The target is the bacterial HicB-like antitoxin of toxin-antitoxin system domain-containing protein.

Target sequence: MEAGTMKDYQYTVVIEPDGEQFHAFVPALPGCHTFGASIEEAQANILEAIQLHLEGMRQDNEEIPIEGQPSFITRLTIAV

Starting antibody Fv, numbered sequentially along each chain: VH: QITLKESGPTLVKPTQTLTLTCTFSGFARSPTAIIFSWIRQPPGKALEWLASIYGKNLKFYNPSLKSRLTVTKDTSKNQVVLTMTNMDPVDTATYYCARELFGRFSYWGQGTLVTVSS VL: DIQMTQSPSSLSTSVGDRVTITCRASQDINKALAWYQQKPGKAPKLLIYDASNLRSGVASRFSGSGSGTDFTFTISSLQPEDVATYFCQQYHYLLSTFGQGTKLEIK

Predicted complex (target, then binder):
Amino acid sequence: MEAGTMKDYQYTVVIEPDGEQFHAFVPALPGCHTFGASIEEAQANILEAIQLHLEGMRQDNEEIPIEGQPSFITRLTIAV
Amino acid sequence: QITLKESGPTLVKPTQTLTLTCTFSGFARSPTAIIFSWIRQPPGKALEWLASIYGKNLKFYNPSLKSRLTVTKDTSKNQVVLTMTNMDPVDTATYYCARELFGRFSYWGQGTLVTVSS
Amino acid sequence: DIQMTQSPSSLSTSVGDRVTITCRASQDINKALAWYQQKPGKAPKLLIYDASNLRSGVASRFSGSGSGTDFTFTISSLQPEDVATYFCQQYHYLLSTFGQGTKLEIK
């Protein structure tokens, strides 16, 4: 009896350089973004931001968005 | 049910430090889980976002004002506190606290007008 | 910084008229745009978020549309209580910025 079985949500996070720091955001959650001095800090910060925003949605009785099917991103080396 | 109320001085002299307190109530969730923001509005001008506090320690500031701003959250008193150093007459504005959700502001305090003059 | 430009800066029209206010962002903000109503001496009130979503409890005569850089706010039939300043806000970037506002009056 795991009475606390909660639905886990998965979201794509994008982290990109922004001057001397890193900007992190969530495409499926417009307006959910943060910064960090390193990729690791930005990742920790966006995780907290996602959690707080989803809790705010529950406070307002809003439906939590579900991200569409996962994408695959890769790099290919092309010799010319 | 959800209320936010700003309190603090209404008149500040140039170079002084402003401290504003937002007292909140009526949220169903722990104050730690609520994102609060400070926004100001100079008379007749656009709103300007100042700071947001996500948890106890995760904070963000308007870059143009970052060196002058500090935001803290005291969950035991249901308060969010903004400190702004080196006040100048151009900082005269109505100061609001608000609940932030995804970058937008769904609940606002009534605001407090802070005048900076000699 | 993302500059938000509203048009017109002021508008005077009659009860029952359709009101249209535009907001243009200096960069693509997708749909991360909100519209607020502010009456004199009062705090702003969030009406519309994500460009087109009407907040619960807001009258259905208010609507919004747009994506990218060009956004429109509409009051389908102006009521006396709609006299206020209306402004947009972008929140696509953390440094959120606001339009300067459109003052709406009744003739």
């Amino acid at each position: 009896m795991e009475a606390g079985t909660m639905k886990d949500y998965q979201y794509t996070v994008v982290i990109e350089p922004d001057g001397e720091q890193f900007h992190a955001f969530v495409p499926a959650l417009p307006g959910c973004h943060t910064f960090g001095a390193s990729i690791e800090e930005a990742q920790a910060n966006i995780l907290e931001a996602i959690q707080l925003h989803l809790e705010g949605m529950r406070q307002d009785n809003e439906e939590i968005p579900i991200e569409g099917q996962p994408s695959f991103i890769t790099r290919l080396t092309i010799a010319v | 049910q959800i209320t936010l109320k700003e309190s603090g001085p209404t008149l500040v002299k140039p170079t002084q430090t402003l401290t504003l307190t937002c007292t909140f109530s009526g949220f169903a969730r722990s104050p730690t889980a609520i994102i609060f923001s400070w926004i100001r509005q100079p008379p007749g001008k656009a709103l300007e976002w100042l700071a947001s506090i996500y948890g106890k320690n995760l904070k963000f500031y308007n870059p143009s004002l970052k060196s002058r701003l500090t935001v803290t959250k005291d969950t035991s008193k249901n308060q969010v506190v903004l400190t702004m150093t080196n006040m100048d007459p151009v900082d005269t504005a109505t100061y609001y606290c608000a609940r932030e959700l995804f970058g937008r502001f769904s609940y606002w305090g009534q605001g407090t007008l802070v005048t900076v003059s000699s | 910084d993302i500059q938000m430009t509203q048009s017109p800066s002021s508008l005077s029209t009659s009860v029952g008229d359709r009101v249209t206010i535009t907001c243009r962002a200096s960069q693509d903000i997708n749909k991360a745009l909100a519209w607020y109503q502010q009456k004199p001496g009062k705090a702003p009130k969030l009406l519309i978020y994500d460009a087109s979503n009407l907040r619960s409890g807001v009258a259905s005569r208010f609507s919004g549309s747009g994506s990218g850089t060009d956004f429109t706010f509409t009051i389908s039939s102006l009521q006396p209580e709609d006299v206020a300043t209306y402004f947009c806000q972008q929140y696509h970037y953390l440094l959120s910025t606001f339009g300067q506002g459109t003052k709406l009056e009744i003739k």

Every structure and effect described here comes from computational prediction rather than measurement.

## Round 1: heavy-chain 99

The starting design is the first template, and the edit is heavy-chain p.Arg99Pro. This CDR-H3 arginine forms a salt bridge with target Asp60.

As far as predicted binding goes, the edit is severely detrimental, and the template stays. The variant cannot be placed reliably on the target. Proline removes the positive charge and restricts the backbone, so either the lost bridge or a distorted loop could be responsible.

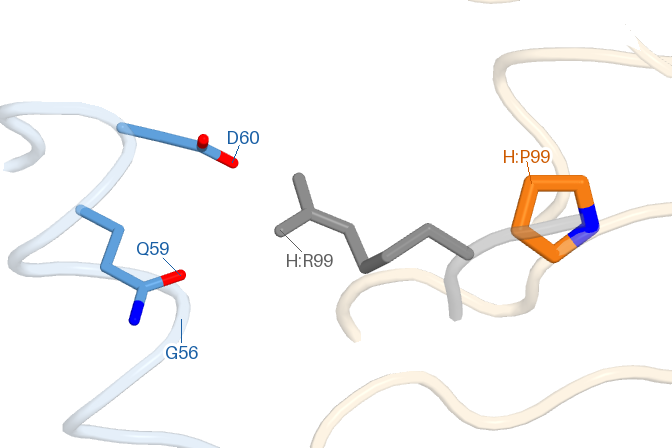
Heavy-chain p.Arg99Pro, with the old side chain in gray, the new one in orange, and target Gly56, Gln59 and Asp60 in blue. Dashes in these pictures mark polar contacts in a single prediction; some don't hold up in repeat predictions, and the text doesn't count them.

## Round 2: heavy-chain 101 and 107

The edits are heavy-chain p.Leu101Ser + p.Tyr107Asn, both in CDR-H3. Leu101 rests against target His53, Gly56 and Met57, while Tyr107 only grazes target Asp60.

Relative to the template, predicted binding deteriorates, and both edits are dropped. No dependable binding arrangement emerges. Serine is probably too small and polar to cover that stretch of helix, though the loss of the tyrosine may also matter.

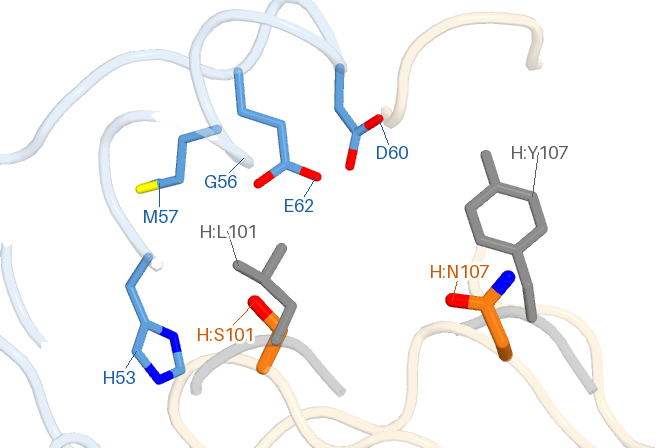
Heavy-chain p.Leu101Ser + p.Tyr107Asn with target His53, Gly56, Met57, Asp60 and Glu62.

## Round 3: heavy-chain 28 and 58

The edits are heavy-chain p.Ala28Ser + p.Leu58Val. In CDR-H1, the Ala28 backbone hydrogen-bonds to target Gln59. In CDR-H2, Leu58 lies against target Asn45 and Glu48.

The pair is predicted to be affinity-reducing and is not kept. Ser28 only brushes target Gln59, and Val58 hardly reaches target Thr34, Asn45 and Glu48. The missing hydrogen bond and valine's shorter reach are both plausible causes.

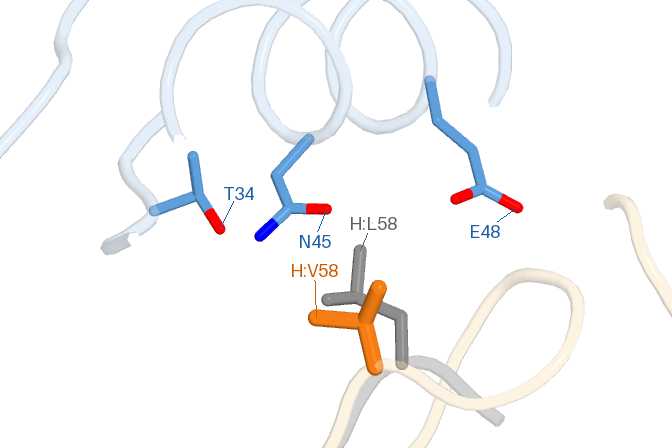
Heavy-chain p.Leu58Val with target Thr34, Asn45 and Glu48.

## Round 4: heavy-chain 99 and light-chain 94

This round makes heavy-chain p.Arg99Tyr + light-chain p.Leu94Gln. Arg99 pairs with target Asp60. Leu94, in CDR-L3, contacts target His33 and Phe35 and makes a backbone hydrogen bond to that histidine.

The takeaway is that modelled binding deteriorates, so the template stands. The complex is too uncertain to read new contacts from. Tyrosine cannot replace the salt bridge, which echoes round 1, but the glutamine's share is unknown.

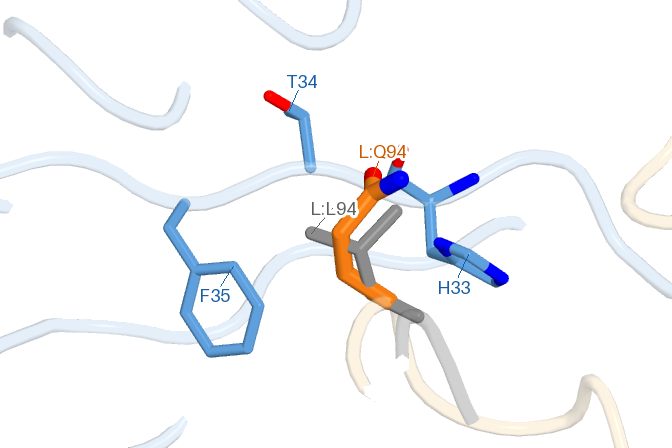
Light-chain p.Leu94Gln with target His33, Thr34 and Phe35.

## Round 5: heavy-chain 54 and 58

Heavy-chain p.Tyr54Val + p.Leu58Val changes two CDR-H2 residues facing the target helix. Tyr54 covers target Ala49, Leu52 and His53, and Leu58 meets target Asn45 and Glu48.

The computed verdict is an impaired binder, which is set aside. Val54 only skims target Ala49 and Leu52, and Val58 retains just target Asn45. The smaller side chains probably leave too much of the helix uncovered.

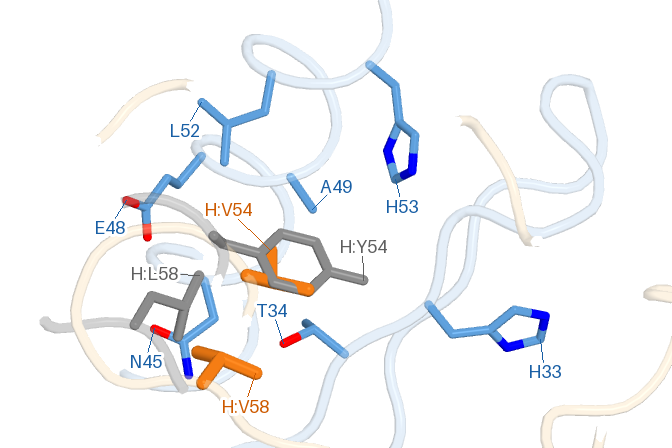
Heavy-chain p.Tyr54Val + p.Leu58Val with target Asn45, Glu48, Ala49, Leu52 and His53.

## Round 6: heavy-chain 29 and light-chain 94

The edits are heavy-chain p.Arg29Thr + light-chain p.Leu94Phe. Arg29, in CDR-H1, touches target Glu55 and Arg58, bringing two positive charges close together. Leu94 contacts target His33 and Phe35.

This mutant is expected to bind much as the template does, and is not adopted. Thr29 keeps target Glu55, while Phe94 keeps target Phe35 but loses both packing and the hydrogen bond with target His33. Relief of charge repulsion may offset the lost contacts, or neither change may matter much.

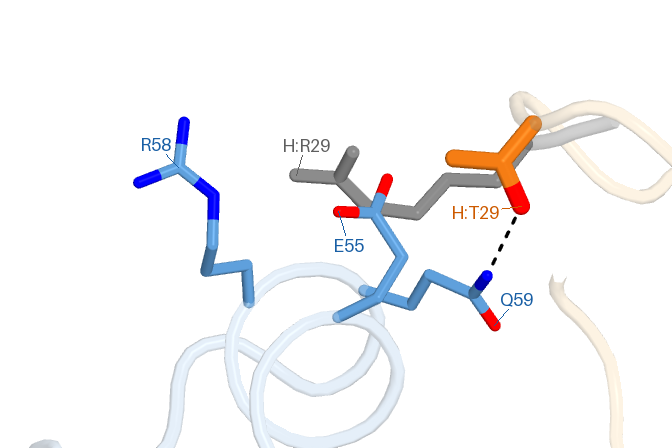
Heavy-chain p.Arg29Thr with target Glu55, Arg58 and Gln59.

## Round 7: heavy-chain 35

Heavy-chain p.Ile35Leu alters the branching of a CDR-H1 side chain that sits against target Leu52 and His53.

For predicted binding, the edit is neutral, and the template keeps isoleucine. Leucine reaches the same residues, although heavy-chain Phe102 loses contact with target Gly31. The site appears to accept either hydrophobic shape.

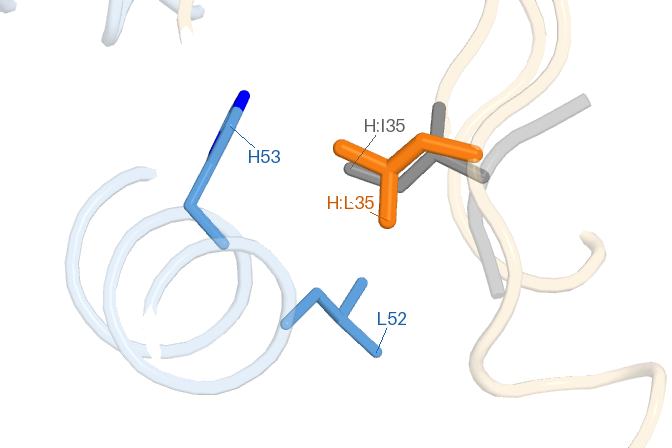
Heavy-chain p.Ile35Leu with target Leu52 and His53.

## Round 8: heavy-chain 33 and 54

The edits are heavy-chain p.Ala33Ser + p.Tyr54Ala. Ala33, in CDR-H1, scarcely reaches target Leu52 and Glu55, whereas Tyr54 spreads across target Ala49, Leu52 and His53.

Compared with the template, computed binding weakens, and the pair is discarded. Ser33 hydrogen-bonds to target Glu55, and heavy-chain Ser106 gains a hydrogen bond to target Asp60, but Ala54 merely grazes target Leu52. Read alongside round 5, this suggests that the aromatic ring's packing is worth more than the added polar contacts.

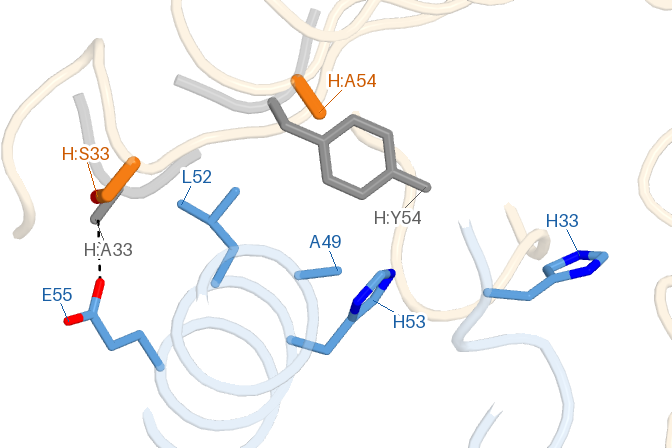
Heavy-chain p.Ala33Ser + p.Tyr54Ala with target Ala49, Leu52, His53 and Glu55.

## Round 9: heavy-chain 60 and 103

The edits are heavy-chain p.Phe60Leu + p.Gly103Arg. Phe60, in CDR-H2, leans on target Thr34. Gly103, in CDR-H3, lightly touches target Gly31 and His53.

The pair is affinity-neutral in the prediction, leaving the template unchanged. Leu60 shifts to target Phe35, and Arg103 settles against target Gly31. Heavy-chain Arg29 and Ala33 also gain packing with target Gln59 and Glu55, respectively. The contacts do not explain why these additions bring no benefit.

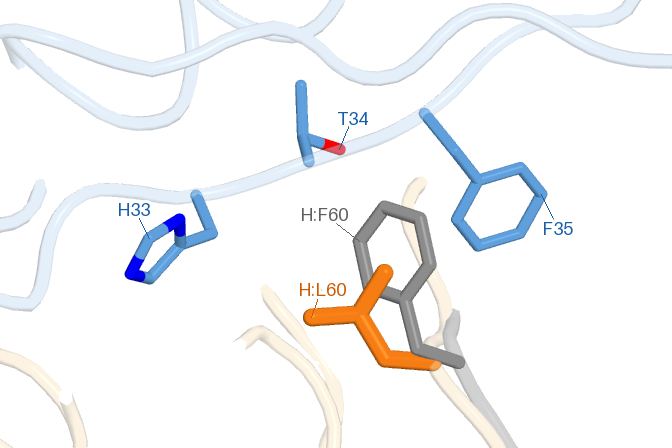
Heavy-chain p.Phe60Leu with target His33, Thr34 and Phe35.

## Round 10: heavy-chain 33 and 103

Heavy-chain p.Ala33Met + p.Gly103Ala enlarges two residues with only glancing contacts: Ala33 near target Leu52 and Glu55, and Gly103 near target Gly31 and His53.

The takeaway here is that predicted binding improves, and this variant becomes the template. Met33 lies against target Leu52 and Glu55, and Ala103 meets target Gly31. Both plausibly fill spare space at the interface, but neither is tested alone.

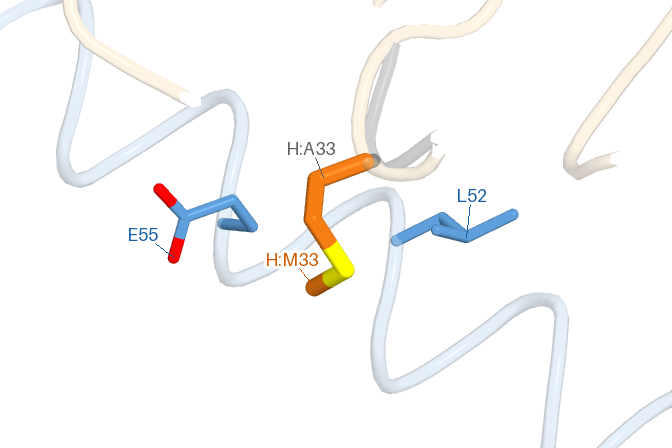
Heavy-chain p.Ala33Met with target Leu52 and Glu55.

## Round 11: heavy-chain 60 and 101

The edits are heavy-chain p.Phe60Asn + p.Leu101Ile. Phe60 touches target Thr34, and Leu101 covers target His53, Gly56 and Met57.

The modelled verdict is an improved binder, and both edits enter the template. Asn60 hydrogen-bonds to the backbone of target His33, while Ile101 contacts target Gly56, Met57 and Asp60. Nearby, heavy-chain Glu100 meets target His53, heavy-chain Phe102 reaches target Leu54, and heavy-chain Arg104 forms a salt bridge with target Glu62. Heavy-chain Met33 and Phe102 give up target Leu52 and Gly31, respectively.

An amide may suit the strand's polar backbone better than a phenyl ring, and isoleucine may reseat CDR-H3. Their contributions cannot be separated.

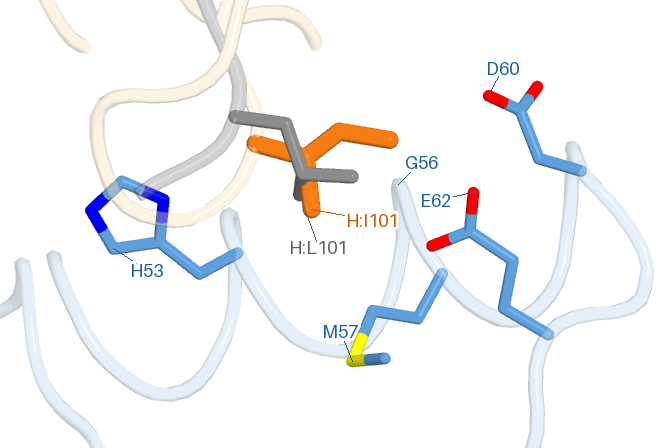
Heavy-chain p.Leu101Ile with target His53, Gly56, Met57, Asp60 and Glu62.

## Round 12: light-chain 94

The edit is light-chain p.Leu94Ser. In the current template, Leu94 rests on target strand residues His33 and Phe35.

The mutant is expected to bind more tightly than the template, and replaces it. Ser94 keeps both contacts and adds target His23. A small polar side chain may let CDR-L3 sit closer to the strands, although no new hydrogen bond appears at this position.

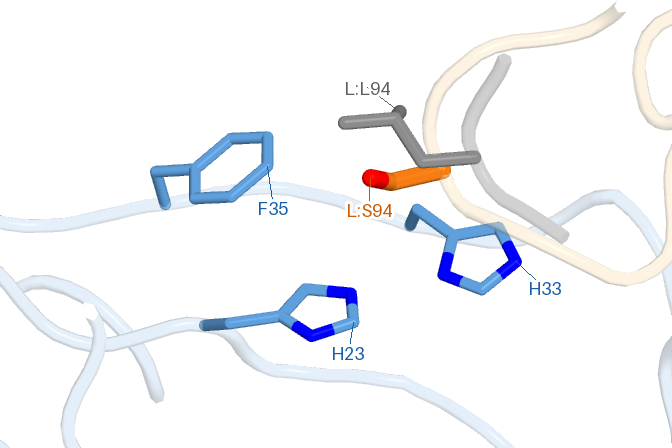
Light-chain p.Leu94Ser with target His23, His33 and Phe35.

## Round 13: heavy-chain 33

Heavy-chain p.Met33Arg replaces a methionine that now lies against target Glu55.

As far as modelled binding goes, the edit is neutral, and methionine stays. Arg33 contacts target Leu52 and forms a salt bridge with target Glu55. The cost of stripping water from the charges may cancel what the bridge offers.

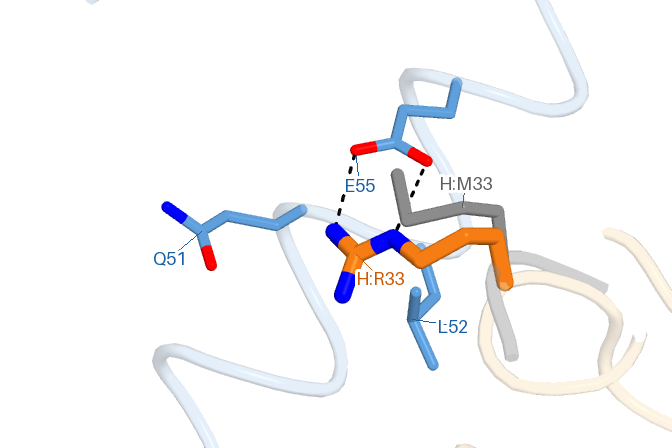
Heavy-chain p.Met33Arg with target Gln51, Leu52 and Glu55.

## Round 14: heavy-chain 58 and 99

The edits are heavy-chain p.Leu58Phe + p.Arg99Leu. Leu58 contacts target Asn45 and Glu48. Arg99 now hydrogen-bonds to target Gln59 as well as bridging to target Asp60.

Relative to the template, predicted binding deteriorates sharply, and neither edit is kept. The antibody's position on the target becomes uncertain. Leucine can make neither of the arginine's polar interactions, a likely cause given rounds 1 and 4, though phenylalanine could also crowd its site.

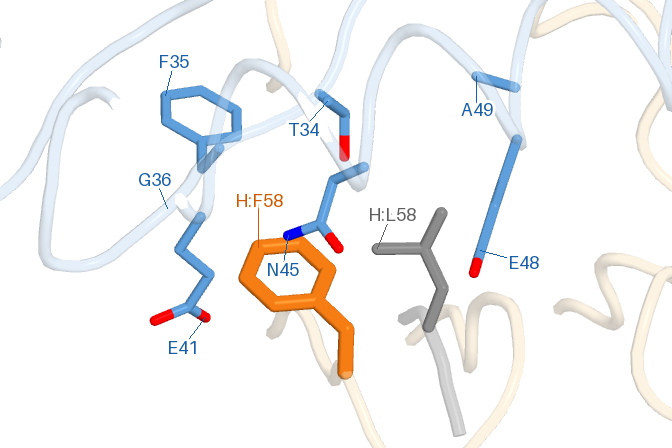
Heavy-chain p.Leu58Phe with target Thr34, Phe35, Asn45, Glu48 and neighbors.

## Round 15: heavy-chain 102

The edit is heavy-chain p.Phe102Ile. This CDR-H3 ring sits between target loop residues Leu29 and Cys32 and target helix residues His53, Leu54 and Met57, and its backbone hydrogen-bonds to that histidine.

The edit is computed to be affinity-reducing, so phenylalanine remains. Ile102 keeps the hydrogen bond and its contacts with target His53 and Met57, and adds target Gly31, but loses target Leu29, Cys32 and Leu54. Heavy-chain Ile101 picks up target Asp60. Isoleucine seems too small to span loop and helix as the ring does.

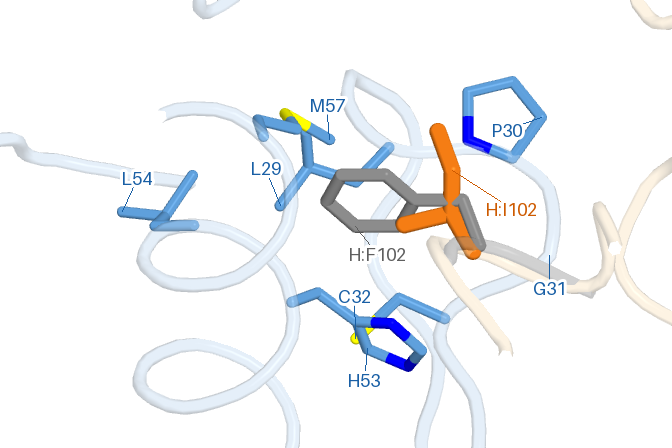
Heavy-chain p.Phe102Ile with target Leu29, Gly31, Cys32, His53, Leu54 and Met57.

## Round 16: heavy-chain 100 and light-chain 94

The edits are heavy-chain p.Glu100Gln + light-chain p.Ser94Leu. Glu100, in CDR-H3, lies against target His53, and Ser94 touches target His23, His33 and Phe35.

This mutant is expected to bind far more weakly than the template, which is retained. Gln100 only brushes target His53, and Leu94 holds just target Phe35. Heavy-chain Gly55 loses its backbone hydrogen bond to target Glu48, and heavy-chain Phe102 and Ala103 lose target Leu54 and Gly31, respectively. Heavy-chain Met33 and Ile101 gain target Leu52 and Asp60. Restoring leucine reverses round 12 and probably explains part of the drop, while removing the glutamate's charge may add to it.

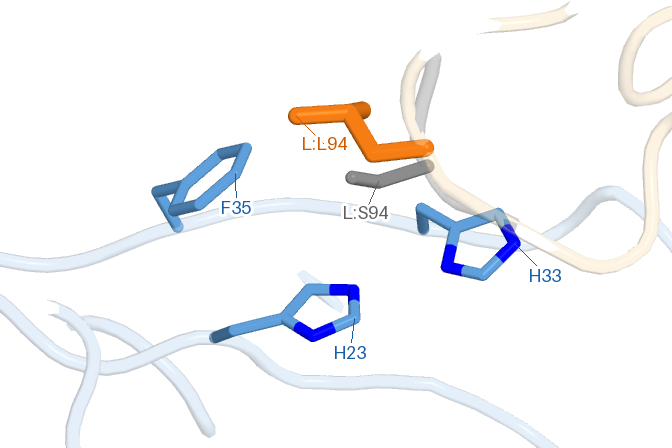
Light-chain p.Ser94Leu with target His23, His33 and Phe35.

## The resulting design

The best design is the template from round 12, predicted to bind far better than the start. It carries heavy-chain p.Ala33Met + p.Phe60Asn + p.Leu101Ile + p.Gly103Ala and light-chain p.Leu94Ser.

Final sequence: VH: QITLKESGPTLVKPTQTLTLTCTFSGFARSPTMIIFSWIRQPPGKALEWLASIYGKNLKNYNPSLKSRLTVTKDTSKNQVVLTMTNMDPVDTATYYCAREIFARFSYWGQGTLVTVSS VL: DIQMTQSPSSLSTSVGDRVTITCRASQDINKALAWYQQKPGKAPKLLIYDASNLRSGVASRFSGSGSGTDFTFTISSLQPEDVATYFCQQYHYSLSTFGQGTKLEIK

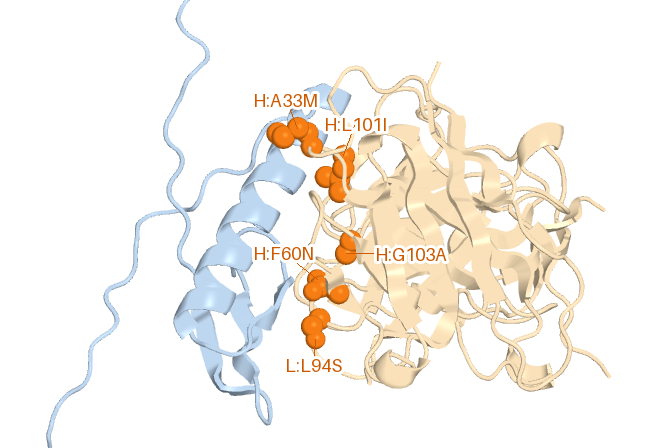
The final complex, with the target in pale blue, the binder in pale orange, and side chains that differ from the start as orange spheres.

## What this target wants

The predictions favor a binder that covers the target's helical surface from Asn45 to Asp60 while reaching its neighboring loop and strands. Single edits give the clearest guidance: arginine at heavy-chain 99 opposite target Asp60, phenylalanine at heavy-chain 102 between loop and helix, and a small serine at light-chain 94 against target His23, His33 and Phe35.

Paired edits give less certain support to an aromatic ring at heavy-chain 54, leucine at 58, a hydrogen-bonding asparagine at 60, glutamate at 100, a hydrophobic isoleucine at 101 and alanine at 103. Heavy-chain 33 accepts the long side chain of methionine or arginine, and heavy-chain 35 accepts isoleucine or leucine.

The predictions disfavor every variant that replaces heavy-chain Arg99 or shrinks heavy-chain 54, 58, 101 or 102. They favor preserving that charge pair and the packing along the helix over adding polar contacts to target Glu55, where neither a new hydrogen bond nor a new salt bridge from heavy-chain 33 comes with an overall gain.